The target is an M48 family metallopeptidase from Eubacteriales; the sequence shown may be one domain of it.

Target sequence: MIDYKLVLSARRTLALEITDNLEVLVRAPMKLGKDKIDDFVVSHYDWIEKHMEKARIRQEKYPEPDDAEIRELIIKAKQYLPVRTVHFAELMGLKPRHVKITSAQKRLGSCSGKNGICFSWRLMRYPEAAIDYVIVHELAHIEHKNHGKLFYNRIEEILPDFRERRAALR

Starting design, a nanobody (VHH), with both chains numbered sequentially: QVQLQESGGGLVQAGGSLRLSCKASGITFSSYHMTWYRQAPGKERELVALIGRRGIIYTVDSVKGRFTISRDNVQNTVYLEMNNLKPEDTAVYYCNARRFNSPPQYWGQGTQVTVSS

Backbone model:
């Protein structure tokens, strides 16, 4: 029997996914019997095995940071990002309201409507050229609140190779 | 020969004030970002405040509103004005000078700040 985590909700269908911890997760309707859920898992054994192997291979190639590594990345972020942000802000003639380090997973950087800038410590896992692109990107939002032509023209003035730098984020 | 020399540390009661100075020689001071770091016993050195070449300032949240960094490019000196001091501000305070795109960076020897409760 395959071990799985179960999340019940108001959904109408069953869903399978492999979590970042290499666990099988089933999302199921609240009213569905356990026998039906078990049958669903068993009938998708080949899918589970294939995707678990893919996830295992990806994790070996791109391991998630442990707690000690996270602490080191936070220290690096707090020492590096403010210094680089001040440098580019002065070069660009801009003044951010603040610079903060966060634990955001989806966004490496952000700029609020009041020009507060935040960076995820996860940014420190990228090459310096890519880090500098994110810094200049968020600073450019002080002048340009959307991703139009003027926004990218501003970034290109500071970092003529920004396309290569942006590509290093992938 | 580059030298960064801190002064102005000492013992002060909680709620008191100190003004740290760091005089630089042997560099073109106006081309350097100046930073104050601090290190308490058993802790990692941490950035406290930074002032850029053109005066943009960054101050960590724990001292914001209490500490003010400034620079005098004529006297080649960076200052840290520390008000409403707390025991947790007790540390050795270090002056740092760096340029973007150019190692090296330079460090002072540090000045002790002790805040008694």
């Amino acid at each position: 029997m395959i071990d799985y985590k179960l999340v019940l909700s108001a959904r109408r269908t069953l869903a399978l996914e492999i979590t970042d911890n290499l666990e099988v997760l089933v999302r199921a309707p609240m009213k569905l019997g356990k026998d039906k859920i078990d049958d669903f898992v068993v009938s998708h054994y080949d899918w589970i095995e294939k995707h678990m192997e893919k996830a295992r291979i990806r994790q070996e190639k791109y391991p998630e940071p442990d707690d000690a590594e996270i602490r080191e990345l936070i220290i690096k972020a707090k020492q590096y990002l403010p210094v680089r942000t001040v440098h580019f802000a002065e070069l660009m003639g801009l003044k951010p309201r603040h610079v903060k380090i966060t634990s955001a997973q989806k966004r490496l950087g952000s700029c609020s409507g009041k020009n507060g800038i935040c960076f995820s410590w996860r940014l420190m896992r990228y090459p310096e050229a890519a880090i500098d692109y994110v810094i200049v990107h968020e600073l450019a939002h002080i002048e340009h609140k959307n991703h139009g032509k003027l926004f990218y023209n501003r970034i290109e003035e500071i970092l003529p190779d920004f396309r290569e730098r942006r590509a290093a984020l992938r | 020969q580059v030298q960064l020399q801190e002064s102005g540390g000492g013992l002060v009661q909680a709620g008191g004030s100190l003004r740290l100075s760091c005089k630089a020689s042997g560099i073109t001071f106006s081309s350097y970002h100046m930073t104050w770091y601090r290190q308490a016993p058993g802790k990692e050195r941490e950035l406290v405040a930074l002032i850029g070449r053109r005066g943009i300032i960054y101050t960590v949240d724990s001292v914001k509103g209490r500490f003010t960094i400034s620079r005098d490019n004529v006297q080649n000196t960076v200052y840290l004005e520390m008000n409403n001091l707390k025991p947790e501000d007790t540390a050795v305070y270090y002056c740092n000078a760096r340029r973007f795109n150019s190692p090296p960076q330079y460090w002072g020897q540090g000045t002790q700040v002790t805040v008694s409760s």

Every structure and every effect described here was computed with a structure prediction model, not measured, and may not reflect real binding.

### Variant 1: G52N

The G52N mutation, in CDR2, was expected to reduce affinity relative to the starting design, which was the first working design. Gly52 made only slight contact with the target's Val86 and Glu90. No reliable placement was obtained for Asn52, so its contacts cannot be described. One inference is that a spot filled by glycine, which has no side chain, had little room for a larger one. Gly52 was kept.

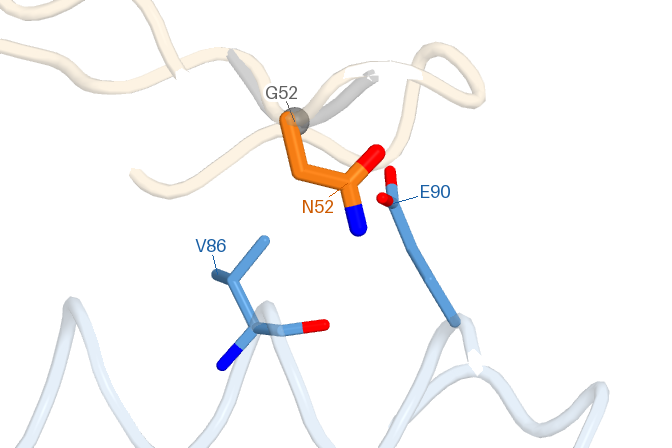
G52N modelled on the earlier design's pose, with the old side chain in gray, the new one in orange and target residues Val86 and Glu90 in blue. Dashes in these pictures mark polar contacts in a single prediction; the text goes by what most predictions agree on, which may be fewer bonds.

### Variant 2: I56L

The I56L mutation, also in CDR2, was predicted to bind better than the working design. Ile56 had packed against Val86, Ala89 and Glu90 of the target, and its backbone hydrogen-bonded to Glu90. Leu56 kept that backbone bond and the packing on Val86 and Glu90, but exchanged Ala89 for Lys95. Both residues are nonpolar and similar in size, so the gain probably came from a better fit of the same kind of side chain. Leu56 was carried forward.

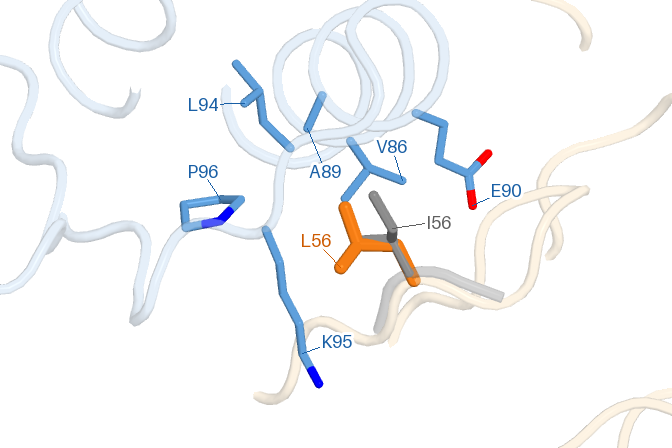
I56L beside target residues Val86, Ala89, Glu90, Leu94, Lys95 and Pro96.

### Variant 3: G52V + L56Y

Combining G52V and L56Y, two CDR2 mutations, was predicted to destabilize the complex strongly. In the working design, Gly52 lightly contacted Val86 and Glu90, while Leu56 packed on Val86, Glu90 and Lys95 and held Glu90 through its backbone. Neither Val52 nor Tyr56 could be placed reliably. Both new side chains are larger than the ones they replaced, so crowding is a plausible cause, but this pair cannot show which mutation did the damage. Neither was kept.

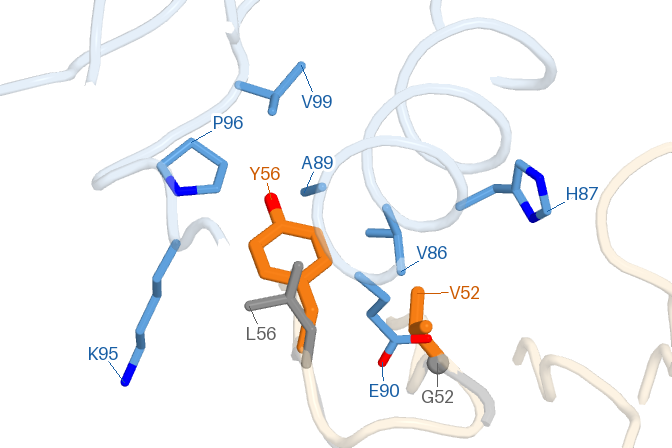
G52V and L56Y modelled on the earlier design's pose, with target residues Val86, His87, Ala89, Glu90, Lys95, Pro96 and Val99.

### Variant 4: L56Y + Y58A

The pair L56Y and Y58A, again in CDR2, ranked far lower than the working design. Leu56 had the contacts described above, and Tyr58 packed on the target's Pro82 and Val99. The model gave no trustworthy position for either Tyr56 or Ala58. Alanine is much smaller than tyrosine and would be expected to give up packing on Pro82 and Val99, but its share of the loss cannot be separated from that of Tyr56. Both mutations were dropped.

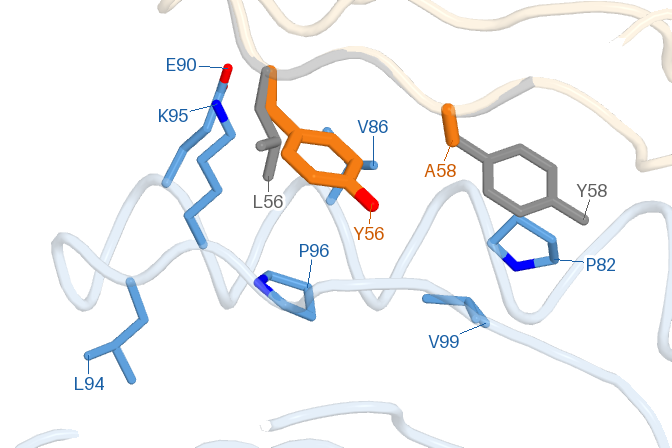
L56Y and Y58A modelled on the earlier design's pose, with target residues Pro82, Val86, Glu90, Leu94, Lys95, Pro96 and Val99.

### Variant 5: T35Q

For T35Q, in CDR1, predicted binding was much weaker than for the working design. Thr35 had no lasting contact with the target. Gln35 touched Val83 only lightly, and the binder's framework residue Leu47 gained packing on Pro82. These small gains do not explain so large a drop. Placing a longer, polar side chain near nonpolar Val83 may have carried a cost that the contacts do not show. Thr35 stayed.

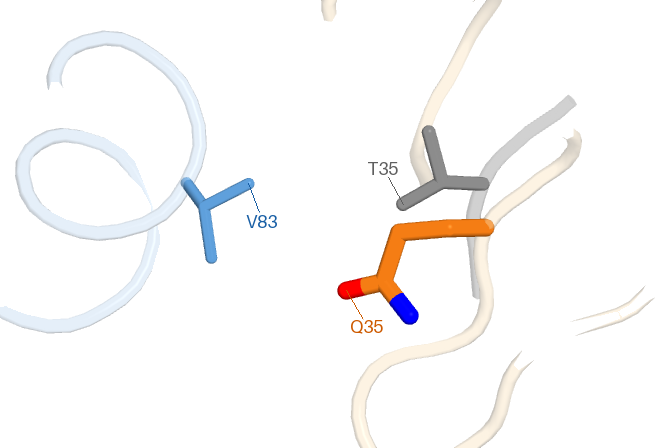
T35Q near target residue Val83.

### Variant 6: L56Y

L56Y, tested alone, was expected to reduce affinity by a large margin. Leu56 packed on Val86, Glu90 and Lys95, with its backbone bonded to Glu90, whereas Tyr56 had no dependable placement. This variant isolates the mutation: tyrosine at position 56 was enough to produce a large predicted loss without any change at 52 or 58. Its greater bulk is the likeliest reason, though the missing pose leaves that unconfirmed. The working design kept Leu56.

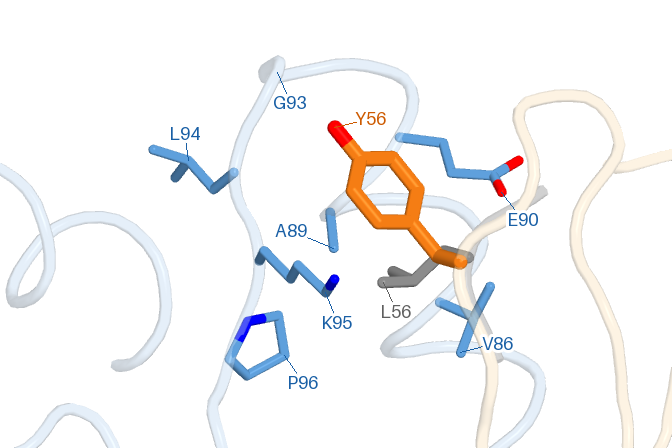
L56Y near target residues Val86, Ala89, Glu90, Gly93, Leu94, Lys95 and Pro96.

### Variant 7: L50G

L50G, in CDR2, ranked lower than the working design. Leu50 had packed on Pro82, Val83 and Val86, a nonpolar patch on a target helix, and Gly50 made no lasting contact there. Nearby binder residues shifted: His33 moved from the target's His87 onto Val83 and Val86, and Leu47 gained packing on Pro82. These new contacts reached the same patch but apparently did not make up for the lost leucine side chain. Leu50 was retained.

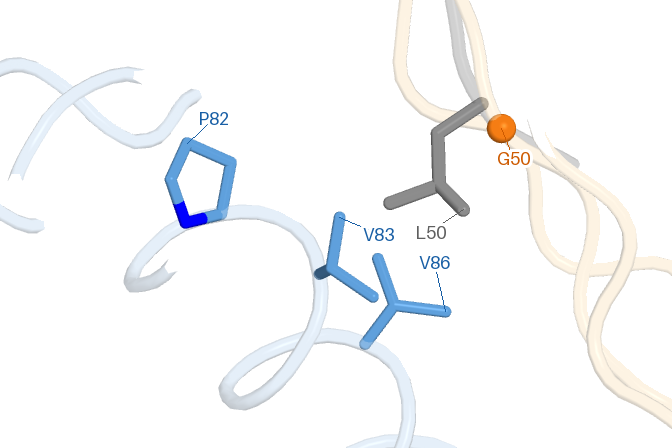
L50G beside target residues Pro82, Val83 and Val86.

### Variant 8: R54K + F100D

With R54K in CDR2 and F100D in CDR3, the variant was predicted to bind better than the working design. Lys54 reproduced every contact of Arg54: a hydrogen bond from its backbone to Glu90, another from its side chain to the backbone of Glu90, and packing on that residue. Phe100 had packed on Arg84, His87 and Phe88 of the target, while Asp100 packed only on His87. A salt bridge between the binder's Asp61 and the target's Lys100 was also lost. The contact count therefore does not account for the gain. An acidic residue may suit the surroundings of Arg84 and His87, but the two mutations were not tested separately. Both were carried forward.

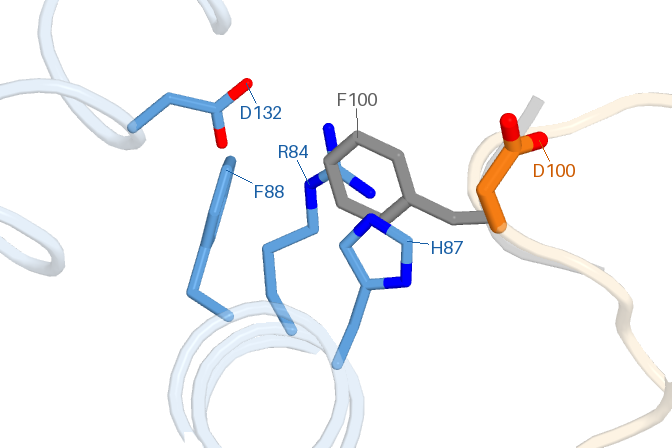
F100D near target residues Arg84, His87, Phe88 and Asp132.

### Variant 9: Y58W

Y58W, in CDR2, was predicted to stabilize the complex relative to the working design. Tyr58 had packed on Pro82 and Val99. Trp58 kept both contacts and added a hydrogen bond from its side chain to the backbone of Val99, in a target strand. Elsewhere, the binder's Leu47 packed on Gln79 and Pro82, and the salt bridge between Asp61 and the target's Lys100 returned. A larger aromatic side chain that can also hydrogen-bond plausibly suited this spot. Trp58 joined the working design.

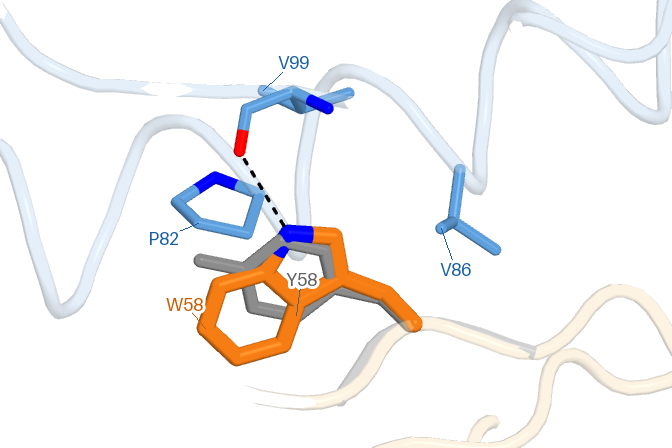
Y58W beside target residues Pro82, Val86 and Val99.

### Variant 10: H33T + G52E

Joining H33T in CDR1 to G52E in CDR2 was expected to reduce affinity sharply. His33 had packed on and hydrogen-bonded to the target's His87, and Gly52 again made only slight contact with Val86 and Glu90. Neither Thr33 nor Glu52 had a reliable pose. Glu52 placed a larger side chain where glycine had been, which may have been poorly tolerated, but the contribution of Thr33 remains unknown. Both positions reverted.

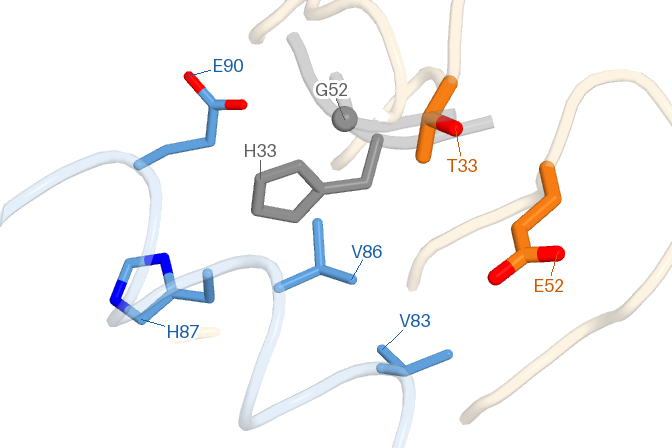
H33T and G52E near target residues Val83, Val86, His87 and Glu90.

### Variant 11: H33L

H33L, in CDR1, ranked higher than the working design. His33 had packed on and hydrogen-bonded to His87. Leu33 gave up both interactions and packed instead on Val83 and Val86. A nonpolar side chain against two valines is a natural match, and here it seems to have outweighed the lost hydrogen bond. Leu33 was carried forward.

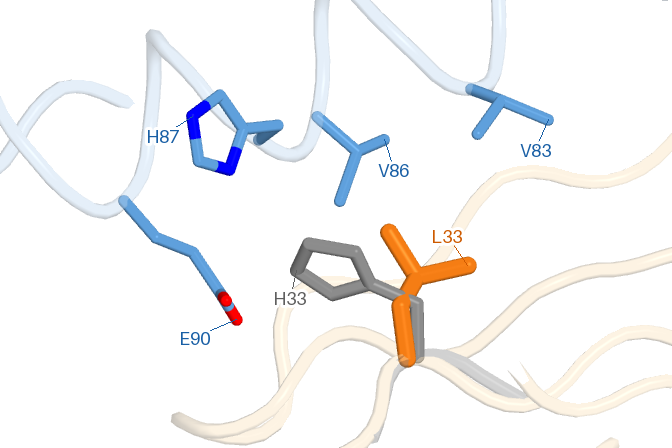
H33L beside target residues Val83, Val86, His87 and Glu90.

### Variant 12: T35Q + R98W

For T35Q in CDR1 together with R98W in CDR3, predicted binding was stronger than for the working design. Position 35 touched Val83 lightly both before and after the change. Arg98 had packed only on Val83, whereas Trp98 reached Val83, Arg84 and His87, and the binder's Tyr37 gained packing on Gln79. The broad aromatic surface of tryptophan is a likely source of the gain, although R98W was never tested without T35Q. Both mutations entered the working design.

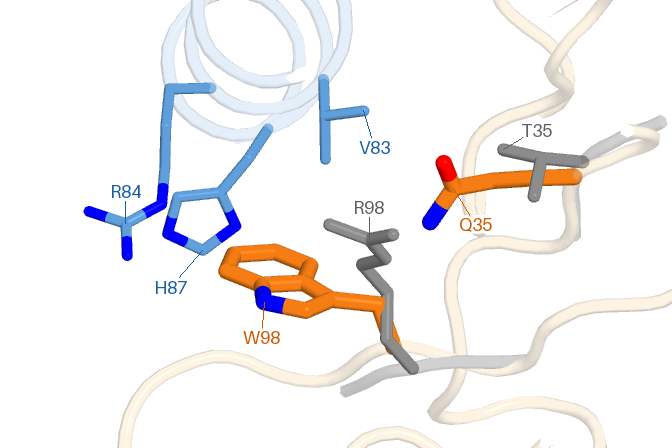
R98W and T35Q near target residues Val83, Arg84 and His87.

### Variant 13: L33F

L33F, in CDR1, was predicted to bind far worse than the working design. By this stage Leu33 packed on Val83, Val86 and His87. Phe33 kept Val86 and His87 but lost Val83, and the binder's Trp98 lost its packing on Arg84 and His87. The bulkier ring may have disturbed the neighbouring tryptophan. Leu33 remained.

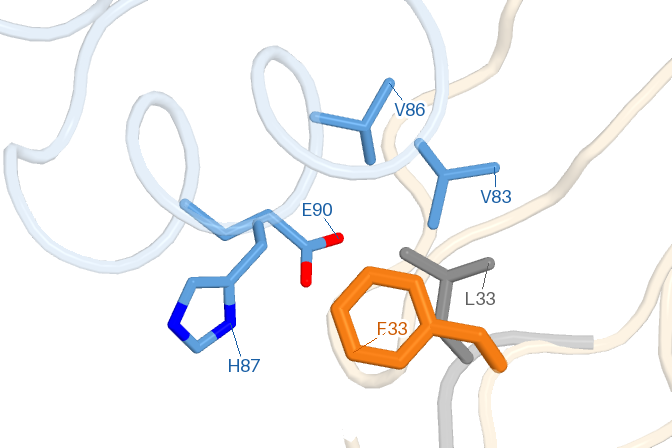
L33F beside target residues Val83, Val86, His87 and Glu90.

### Variant 14: R53E + G55H

The CDR2 pair R53E and G55H left predicted binding essentially unchanged. Arg53 and Gly55 each bonded to Glu90 through the backbone, and Glu53 and His55 did the same. Glu53 also brought a negative charge close to the negatively charged Glu90, which would be expected to be unfavorable, yet no net penalty appeared. Because the backbone bonds survived, the side chains here may matter little. With no gain, neither mutation was adopted.

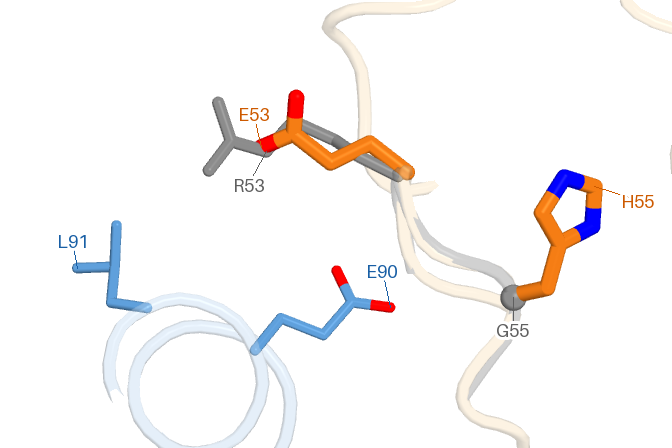
R53E and G55H near target residues Glu90 and Leu91.

### Variant 15: L50F + K54N

L50F with K54N, both in CDR2, was predicted to destabilize the complex severely. Leu50 had packed on Pro82, Val83 and Val86, and Lys54 held Glu90 through backbone and side-chain hydrogen bonds as well as packing. Neither Phe50 nor Asn54 was placed with confidence. Phenylalanine may be too large for the leucine site, but the pair does not reveal which change mattered more. Both were rejected.

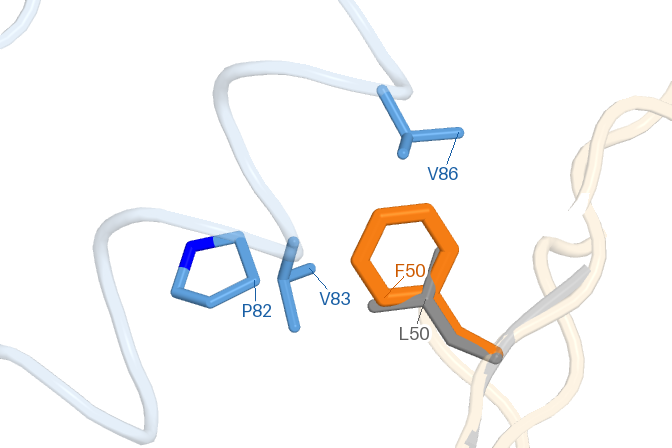
L50F modelled on the earlier design's pose, with target residues Pro82, Val83 and Val86.

### Final design and what the target favors

The best design overall was the one reached with T35Q + R98W. It carries H33L, T35Q, L50 unchanged, R54K, I56L, Y58W, R98W and F100D, and its predicted binding is far stronger than that of the starting design.

Final design: QVQLQESGGGLVQAGGSLRLSCKASGITFSSYLMQWYRQAPGKERELVALIGRKGLIWTVDSVKGRFTISRDNVQNTVYLEMNNLKPEDTAVYYCNAWRDNSPPQYWGQGTQVTVSS

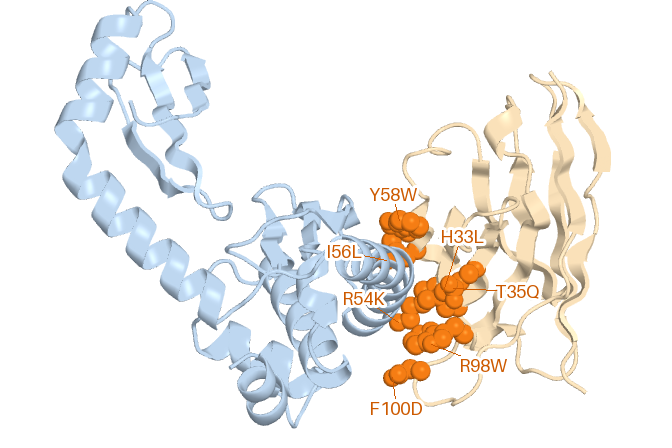
The whole final complex, with the target in pale blue, the binder in pale orange and the side chains that differ from the start as orange spheres.

The predictions favor a nonpolar center facing Pro82, Val83, Val86 and His87 of the target. Leucine suited positions 33 and 50: phenylalanine at 33 and glycine at 50 were each predicted to be worse, and phenylalanine at 50 failed alongside another mutation. At 56, leucine was favored over isoleucine, and tyrosine should be avoided. Tryptophan was favored at 58, against Pro82 and Val99, and probably at 98, across Val83, Arg84 and His87.

At Glu90, the binder's backbone at 53 to 56 supplies hydrogen bonds, and a long basic side chain at 54 adds another. Positions 53 and 55 appear tolerant. Position 52 is best left as glycine, since all three replacements ranked lower, two of them in pairs. Aspartate at 100, near His87, came with a gain but was not isolated from R54K. Glutamine at 35 is doubtful: it was harmful alone and acceptable only with Trp98, in a later design.